Designing a minibinder against a Pseudomonas DUF1963 protein

The target is a DUF1963 domain-containing protein from Pseudomonas, or possibly one domain of it. Its site combines strands that present hydrophobic and polar side chains with nearby loops, including an acidic stretch and the C-terminal tail.

Target sequence: MSTQAETLWNQLCADAGVDPQQRMAARRAILASTEALDANVYRPDDNDPDAEELDMGDAKVLFLGPFEAPVEWDAAEREEFFDDADPALFFNARLEAEAEPGTPAFFVPEVGDFLAVMDAGKIQMYFLHDWREDNDGCTCVLIRDDIQL

Starting minibinder, 71 residues: SEEEIQKALEKYKDKDRPVRFKYVALSLLGGGEGLSPQQKAYIYYNIKQFLKDNPNASDEEVIEFVKKLVQ

Predicted structure:
């Protein structure tokens, strides 16, 4: 990893309050995991909603299971988080861009990104609803989008 | 229509095959009007994966895949 890439990584980790060595080890484990699925991430163009989406690049997604709302949430908190979407379509996952930090293709996730995930020979679309960094990686809540054309 | 397919192929002749055939698919779907960004990405990634799995596919074979995909 170049000095510029180390600087970027250290800054990203400092901004998130995570240890850069532990976070890099977590990234490497996810990228090497046989349980992780291949994916591509797309980002809507905020400046021109009619423009083609931005192809952010290849990623690995490690699914952790269904999202379960904390038991302490009341009905208003559940409605705010789930909005008009079916809670059964929400999943916890770890997401890592495949490109190396410091390269032009490297990206960090944003709310509003969507994913094309290869699962058992089929493409399944997901919407990135929420994400956070911790020492174990980038943890996301993904909404499954059962595409109809 | 076959006319729309040929227009898209000519218009995007300088693009990579996955991009060219994405636009073929979009032309068959009314130019993509009313499709969400997720629907457009779904089309693109399916075509990209088909071409990865079938690197020697003819244009006709890819067109048939696209027709089934958007059907």
């Amino acid at each position: 990893m170049s000095t510029q890439a180390e600087t970027l990584w250290n800054q990203l980790c400092a901004d998130a309050g995570v240890d850069p060595q532990q976070r890099m080890a977590a990234r490497r484990a996810i990228l090497a995991s046989t349980e992780a699925l291949d994916a591509n991430v797309y980002r809507p163009d905020d400046n021109d909603p009619d423009a083609e989406e931005l192809d952010m690049g290849d990623a690995k997604v490690l699914f952790l299971g269904p999202f379960e709302a904390p038991v302490e949430w009341d009905a208003a908190e559940r409605e705010e988080f789930f909005d008009d979407a079916d809670p059964a379509l929400f999943f916890n996952a770890r997401l890592e861009a495949e490109a190396e930090p410091g390269t032009p293709a490297f990206f960090v996730p944003e709310v509003g990104d969507f994913l094309a995930v290869m699962d058992a020979g089929k493409i399944q679309m997901y919407f990135l609803h929420d994400w956070r960094e911790d020492n174990d990686g980038c943890t996301c809540v993904l909404i499954r989008d059962d595409i109809q054309l | 229509s076959e006319e729309e397919i040929q227009k898209a192929l000519e218009k995007y002749k300088d693009k990579d095959r996955p991009v060219r055939f994405k636009y073929v698919a979009l032309s068959l779907l009314g130019g993509g009007e009313g499709l969400s960004p997720q629907q457009k990405a779904y089309i693109y990634y399916n075509i990209k994966q088909f071409l990865k799995d079938n690197p020697n596919a003819s244009d006709e074979e890819v067109i048939e895949f696209v027709k089934k995909l958007v059907q």

The binder's helix 3 lies against target residues including Y42, F114, I123 and L149, while helix 2 meets the target's acidic E52 and E53. All structures and outcomes here come from computer predictions evaluated at the interface, not from measurements.

Problem 1. What happens when the binder takes K to R at position 22, Q to D at position 38 and Y to H at position 42? K22 forms salt bridges with target E52 and E53, Q38 touches target F114, and binder Y42 lies against target I123, M125, I147 and L149.

Solution. The design scores below the start and has no reliable placement on the target. Histidine may cover the hydrophobic patch less well than tyrosine, but the three effects cannot be separated.

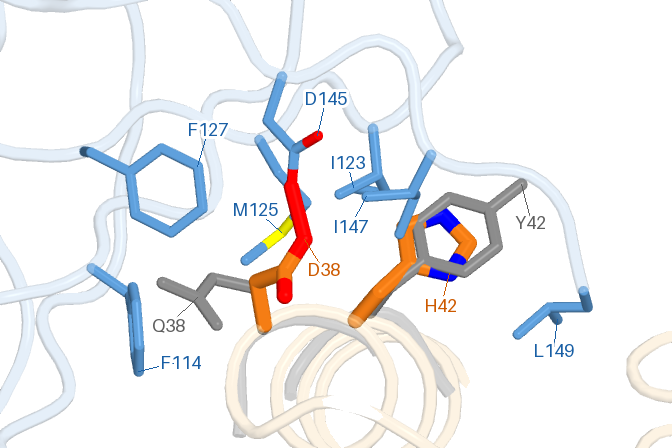
Y to H at position 42 and Q to D at position 38, with old side chains gray, new ones orange and target residues, including F114, I123 and L149, blue. Each close-up shows one of several predicted models, with close polar atoms joined by dashes; some don't hold up in repeat predictions, and the text doesn't count them.

Problem 2. Y23 in helix 2 rests against target E52 and hydrogen bonds to it. How does Y to N at position 23 fare?

Solution. It is expected to reduce affinity, and the binding mode becomes uncertain. Asparagine can hydrogen bond but is probably too short to reach E52.

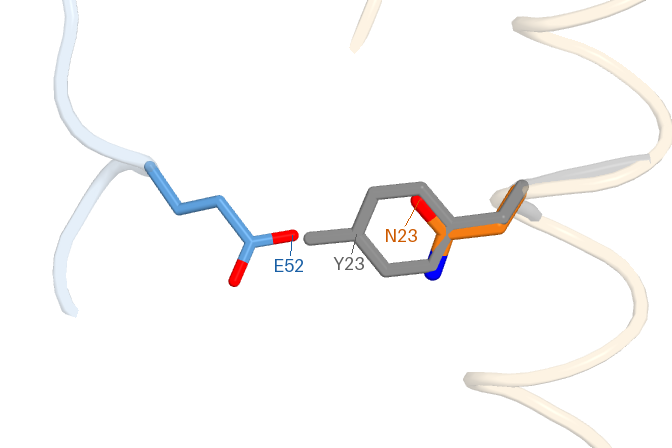
Y to N at position 23, overlaid on the earlier pose beside target E52.

Problem 3. Y44 in helix 3 contacts target Y42. What does Y to R at position 44 do?

Solution. The mutation is predicted to destabilize the complex, so the start remains the best design so far. No dependable pose emerges, perhaps because arginine does not replace the ring's packing in this setting.

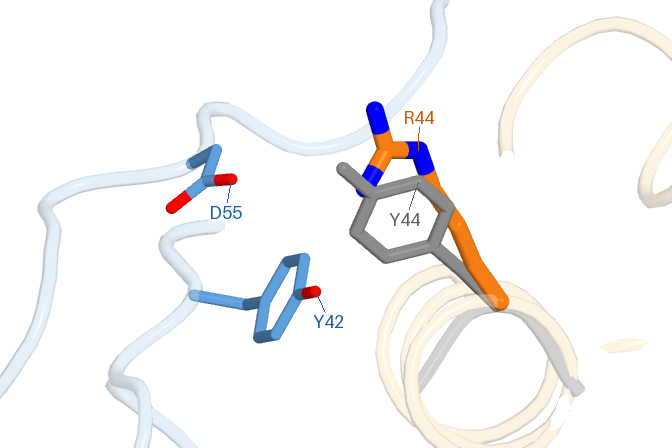
Y to R at position 44, overlaid on the earlier pose near target Y42 and D55.

Problem 4. Y12 in helix 1 makes no consistent target contact. What follows from Y to N at position 12?

Solution. This design scores above the start and becomes the best design so far. N12 has no consistent contact either, but binder Y44 now touches target D55 and hydrogen bonds to it. The effect may be indirect, through a shift in how the helices sit.

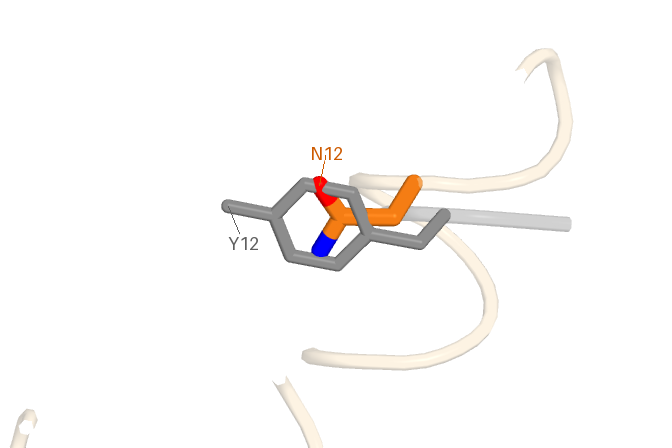
Y to N at position 12, with no target residue close enough to draw.

Problem 5. With N12 carried forward and binder Y44 hydrogen bonding to target D55, how does Y to R at position 44 fare?

Solution. It scores far below the best design so far and cannot be placed reliably. Arginine could in principle pair with aspartate, but a nearby opposite charge seems insufficient without suitable geometry.

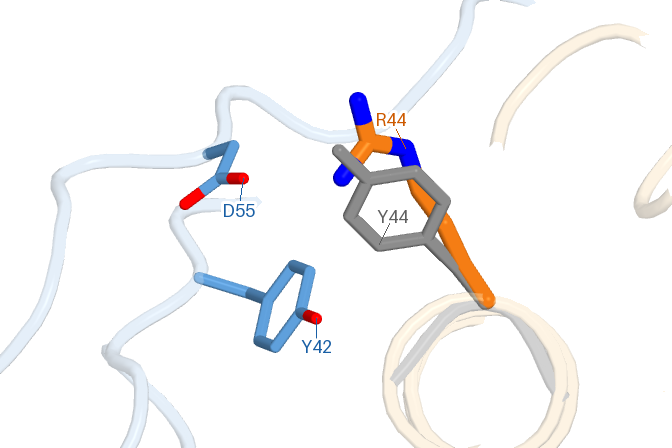
Y to R at position 44, superimposed on the earlier pose with target Y42 and D55.

Problem 6. A41 in helix 3 sits against target Y42. What is the effect of A to F at position 41?

Solution. A large reduction in affinity is expected. The new contacts are uncertain, but a phenyl ring probably overfills a space suited to a methyl group.

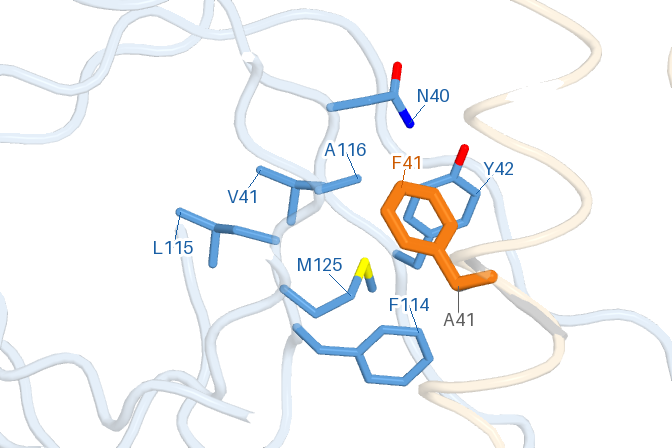
A to F at position 41, overlaid on the earlier pose near target Y42, F114 and A116.

Problem 7. Binder Y44 touches and hydrogen bonds to target D55. What happens with Y to W at position 44?

Solution. Tryptophan is predicted to destabilize the complex greatly, leaving no trustworthy pose. Aromatic character alone appears insufficient, since the larger ring differs in shape and lacks tyrosine's hydroxyl.

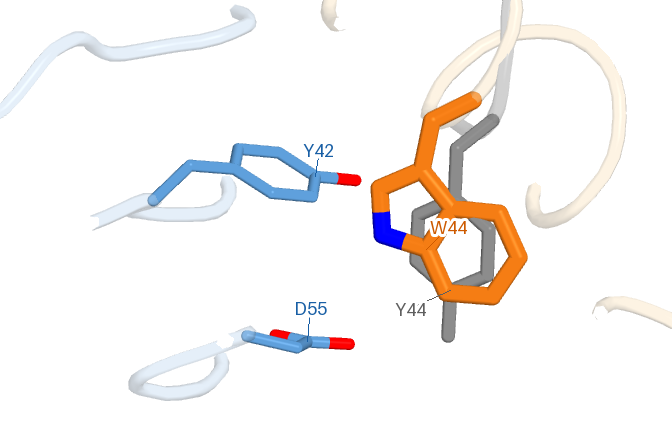
Y to W at position 44, overlaid on the earlier pose beside target Y42 and D55.

Problem 8. K48 in helix 3 forms salt bridges with target D55 and D58. How does K to P at position 48 compare?

Solution. The design scores far below the best design so far, with its placement unresolved. Proline removes the positive charge and, lacking a backbone amide hydrogen, probably disrupts the main binding helix too.

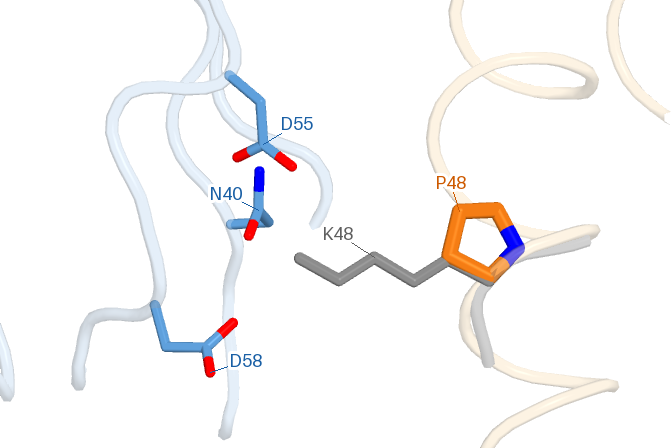
K to P at position 48, overlaid on the earlier pose near target N40, D55 and D58.

Problem 9. Helix 3 takes A to L at position 41, Y to V at position 42 and Y to F at position 45. A41 touches target Y42; binder Y42 touches target I123, M125, I147 and L149; and Y45 touches target A39, N40, Y42, A116 and I123. What results?

Solution. Together the mutations are expected to reduce affinity sharply, and no clear binding mode remains. Crowding at 41, lost bulk at 42 and the missing hydroxyl at 45 could each contribute.

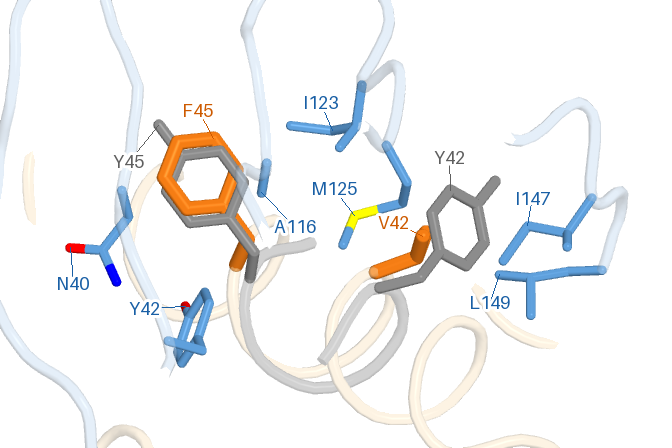
Y to F at position 45 and Y to V at position 42, with target residues including N40, Y42, I123 and M125.

Problem 10. P37, at the start of helix 3, contacts target E53. What does P to L at position 37 do?

Solution. It is predicted to destabilize the complex substantially, and its contacts cannot be assigned. Proline often suits the first turn of a helix, so leucine may lose a useful backbone constraint.

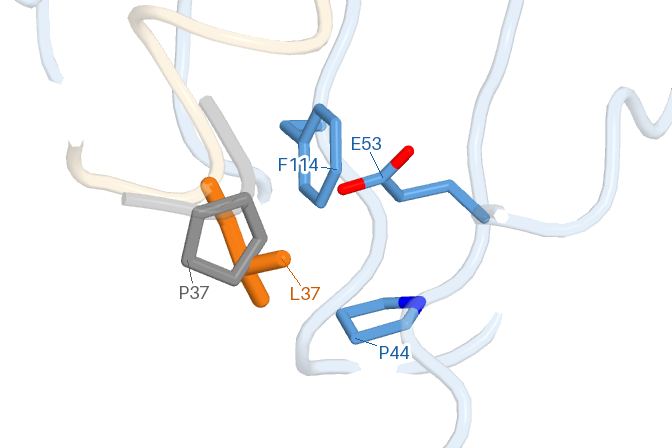
P to L at position 37, overlaid on the earlier pose near target P44, E53 and F114.

Problem 11. N46 in helix 3 lies against target I123. How does N to K at position 46 fare?

Solution. This design scores far below the best design so far and lacks a reliable pose. A long, charged side chain may fit poorly against the hydrophobic isoleucine.

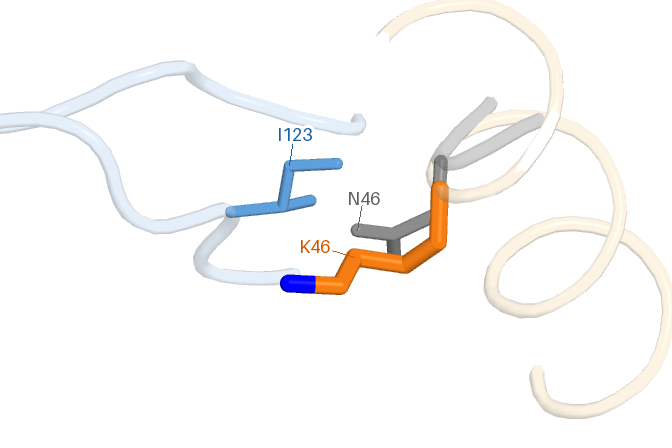
N to K at position 46, beside target I123.

Problem 12. At that same contact with target I123, what follows from N to Y at position 46?

Solution. Tyrosine is also expected to reduce affinity greatly, again with uncertain placement. Because a charged and an aromatic replacement both fare poorly, limited room is a plausible shared explanation.

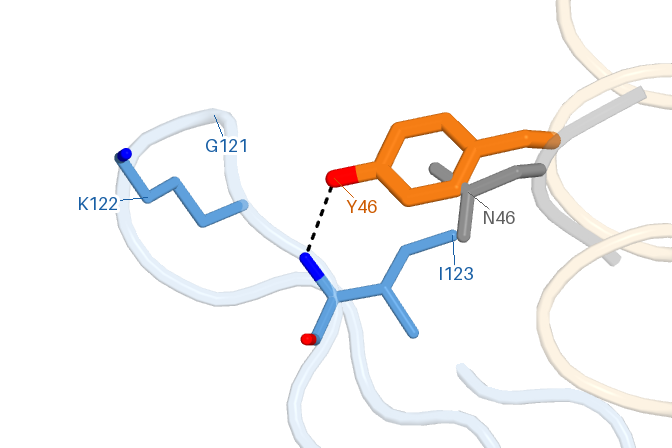
N to Y at position 46, with target G121, K122 and I123.

Problem 13. A8 in helix 1 has no lasting target contact. What is the effect of A to I at position 8?

Solution. The mutation is predicted to stabilize the complex, and I8 joins N12 in the best design so far. I8 makes no lasting target contact, while binder Y42 loses its packing with target I123 and binder Y44 its packing with target D55. These contacts do not explain the gain.

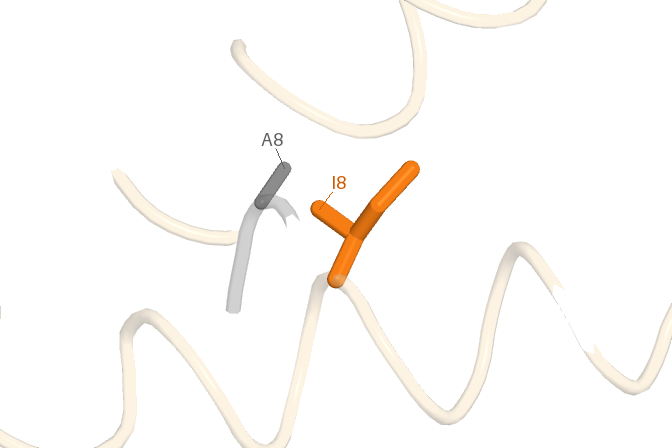
A to I at position 8, with no target residue near enough to show.

Problem 14. What happens with Q to R at position 39, K to M at position 48 and L to R at position 69? Q39 hydrogen bonds to the backbone of target Q148 and touches target L149, K48 forms a salt bridge with target D55, and L69 in helix 4 only grazes target L149.

Solution. The combination scores far below the best design so far, with no dependable pose. Losing the salt bridge or the hold on the target's tail could be responsible, though no mutation is isolated.

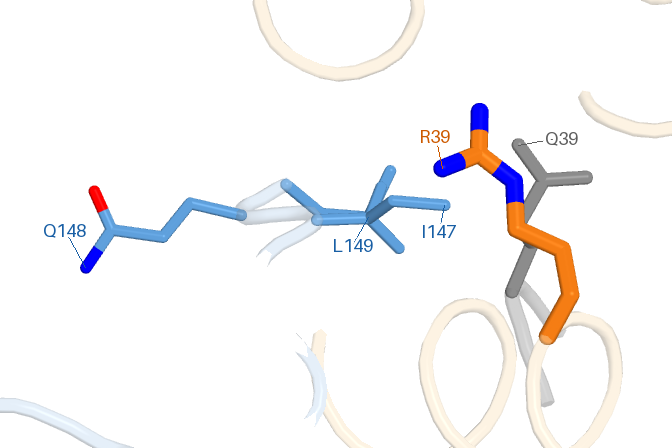
Q to R at position 39, with target I147, Q148 and L149.

Problem 15. With I8 and N12 in place, binder Y44 only brushes target D55. What does Y to R at position 44 do here?

Solution. It is expected to reduce affinity sharply, and the binding mode is unresolved. Tyrosine's faint contact does not account for so large a loss.

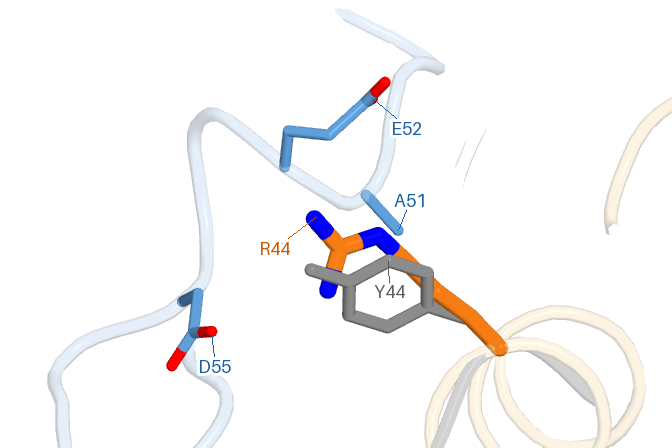
Y to R at position 44, overlaid on the earlier pose near target A51, E52 and D55.

Problem 16. A design combines S to F at position 27, Y to R at position 44 and Q to F at position 49. S27 in helix 2 has no consistent target contact, Y44 brushes target D55, and Q49 in helix 3 touches target M118 and I123. How does it fare?

Solution. It scores far above the best design so far, and all three mutations are carried forward. F49 spreads over target D38, A39, N40, A116, M118 and I123. R44 lies against target E53, forming a salt bridge with it and a hydrogen bond to its backbone, while F27 makes no consistent target contact. Binder Y42 regains target I123, and binder Y45 trades a hydrogen bond to target D55 for packing and a hydrogen bond with target E53.

Phenylalanine plausibly covers the partly hydrophobic strand surface better than glutamine, and arginine complements the acidic loop. Since R44 alone scores far lower on the same background, one or both phenylalanines appear necessary for the gain, perhaps by settling the binder where R44 can reach E53. Their separate contributions are unknown.

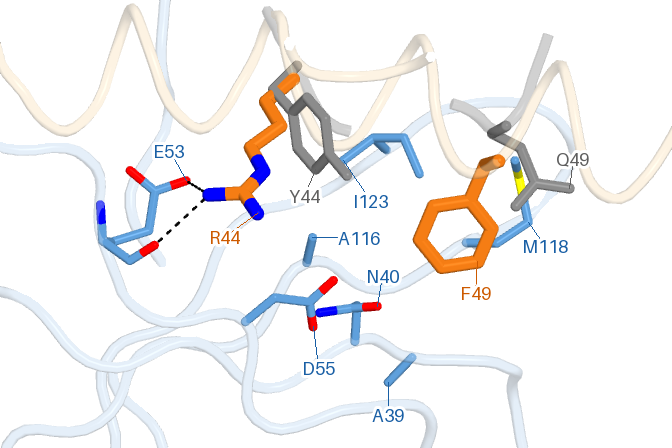
Q to F at position 49 and Y to R at position 44, with target residues including N40, E53, M118 and I123.

Problem 17. V19 in helix 2 rests against target E52. What follows from V to Y at position 19?

Solution. Strong destabilization of the complex is predicted. Y19 still touches E52, so the contacts leave the loss unexplained, although the larger ring may fit awkwardly beside the loop.

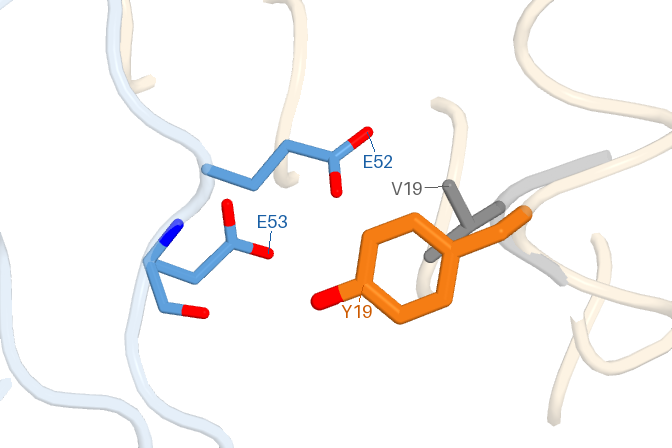
V to Y at position 19, with target E52 and E53.

Problem 18. Helix 3 takes P to V at position 37, Q to V at position 38 and Q to V at position 39. P37 grazes target P49, Q38 contacts target F114, and Q39 touches target L149 and hydrogen bonds to the backbone of target Q148. What results?

Solution. The design scores far below the best design so far and has no reliable placement. Valine's side chain cannot make the hydrogen bond, and three consecutive beta-branched residues may weaken the helix, but the individual effects are unknown.

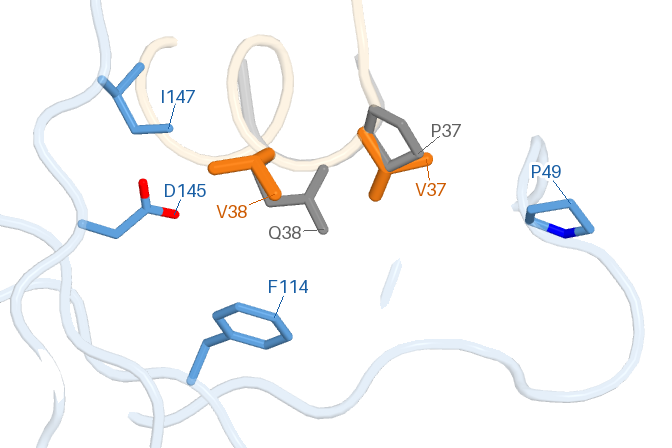
Q to V at position 38 and P to V at position 37, overlaid on the earlier pose near target P49, F114, D145 and I147.

The best design overall comes from Problem 16. It carries I8, N12, F27, R44 and F49, scores far above the start, and has a confidently predicted interface.

Final sequence: SEEEIQKILEKNKDKDRPVRFKYVALFLLGGGEGLSPQQKAYIRYNIKFFLKDNPNASDEEVIEFVKKLVQ

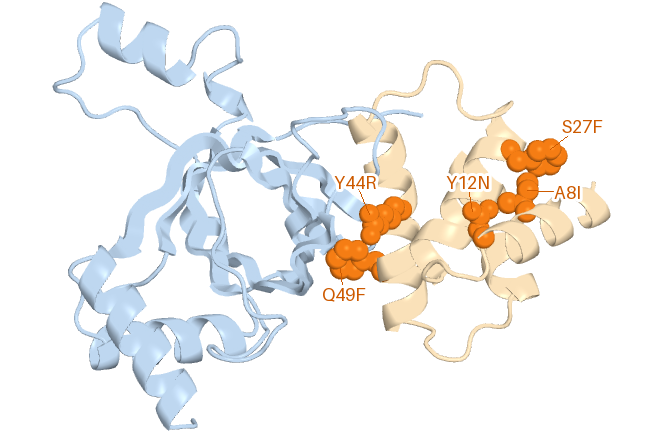
The final complex, with the target pale blue, the binder pale orange and side chains that differ from the start as orange spheres.

The predictions favor a binder whose helix 3 covers the target's strands and tail with aromatic side chains: Y42 on target I123, M125, I147 and L149, Y45 on target N40, Y42 and A116, and F49 on the patch around target M118. Beside these rings, they favor compact residues at binder positions 41 and 46. Binder Q38 meets target F114, while Q39 and I43 hold the target's tail.

Positive charges are favored opposite the target's acids, with binder K22 at E52, R44 at E53, K48 at D55 and D58, and K52 at D58. Binder V19 and Y23 add packing and a hydrogen bond at target E52. Arginine at 44 is favored only in the design with F27 and F49; otherwise tyrosine scores higher. Positions 8 and 12 show that residues away from the interface can matter too. The predictions argue against added bulk at 19, 41 or 46, shortening Y23, replacing P37, or placing proline within helix 3 at position 48.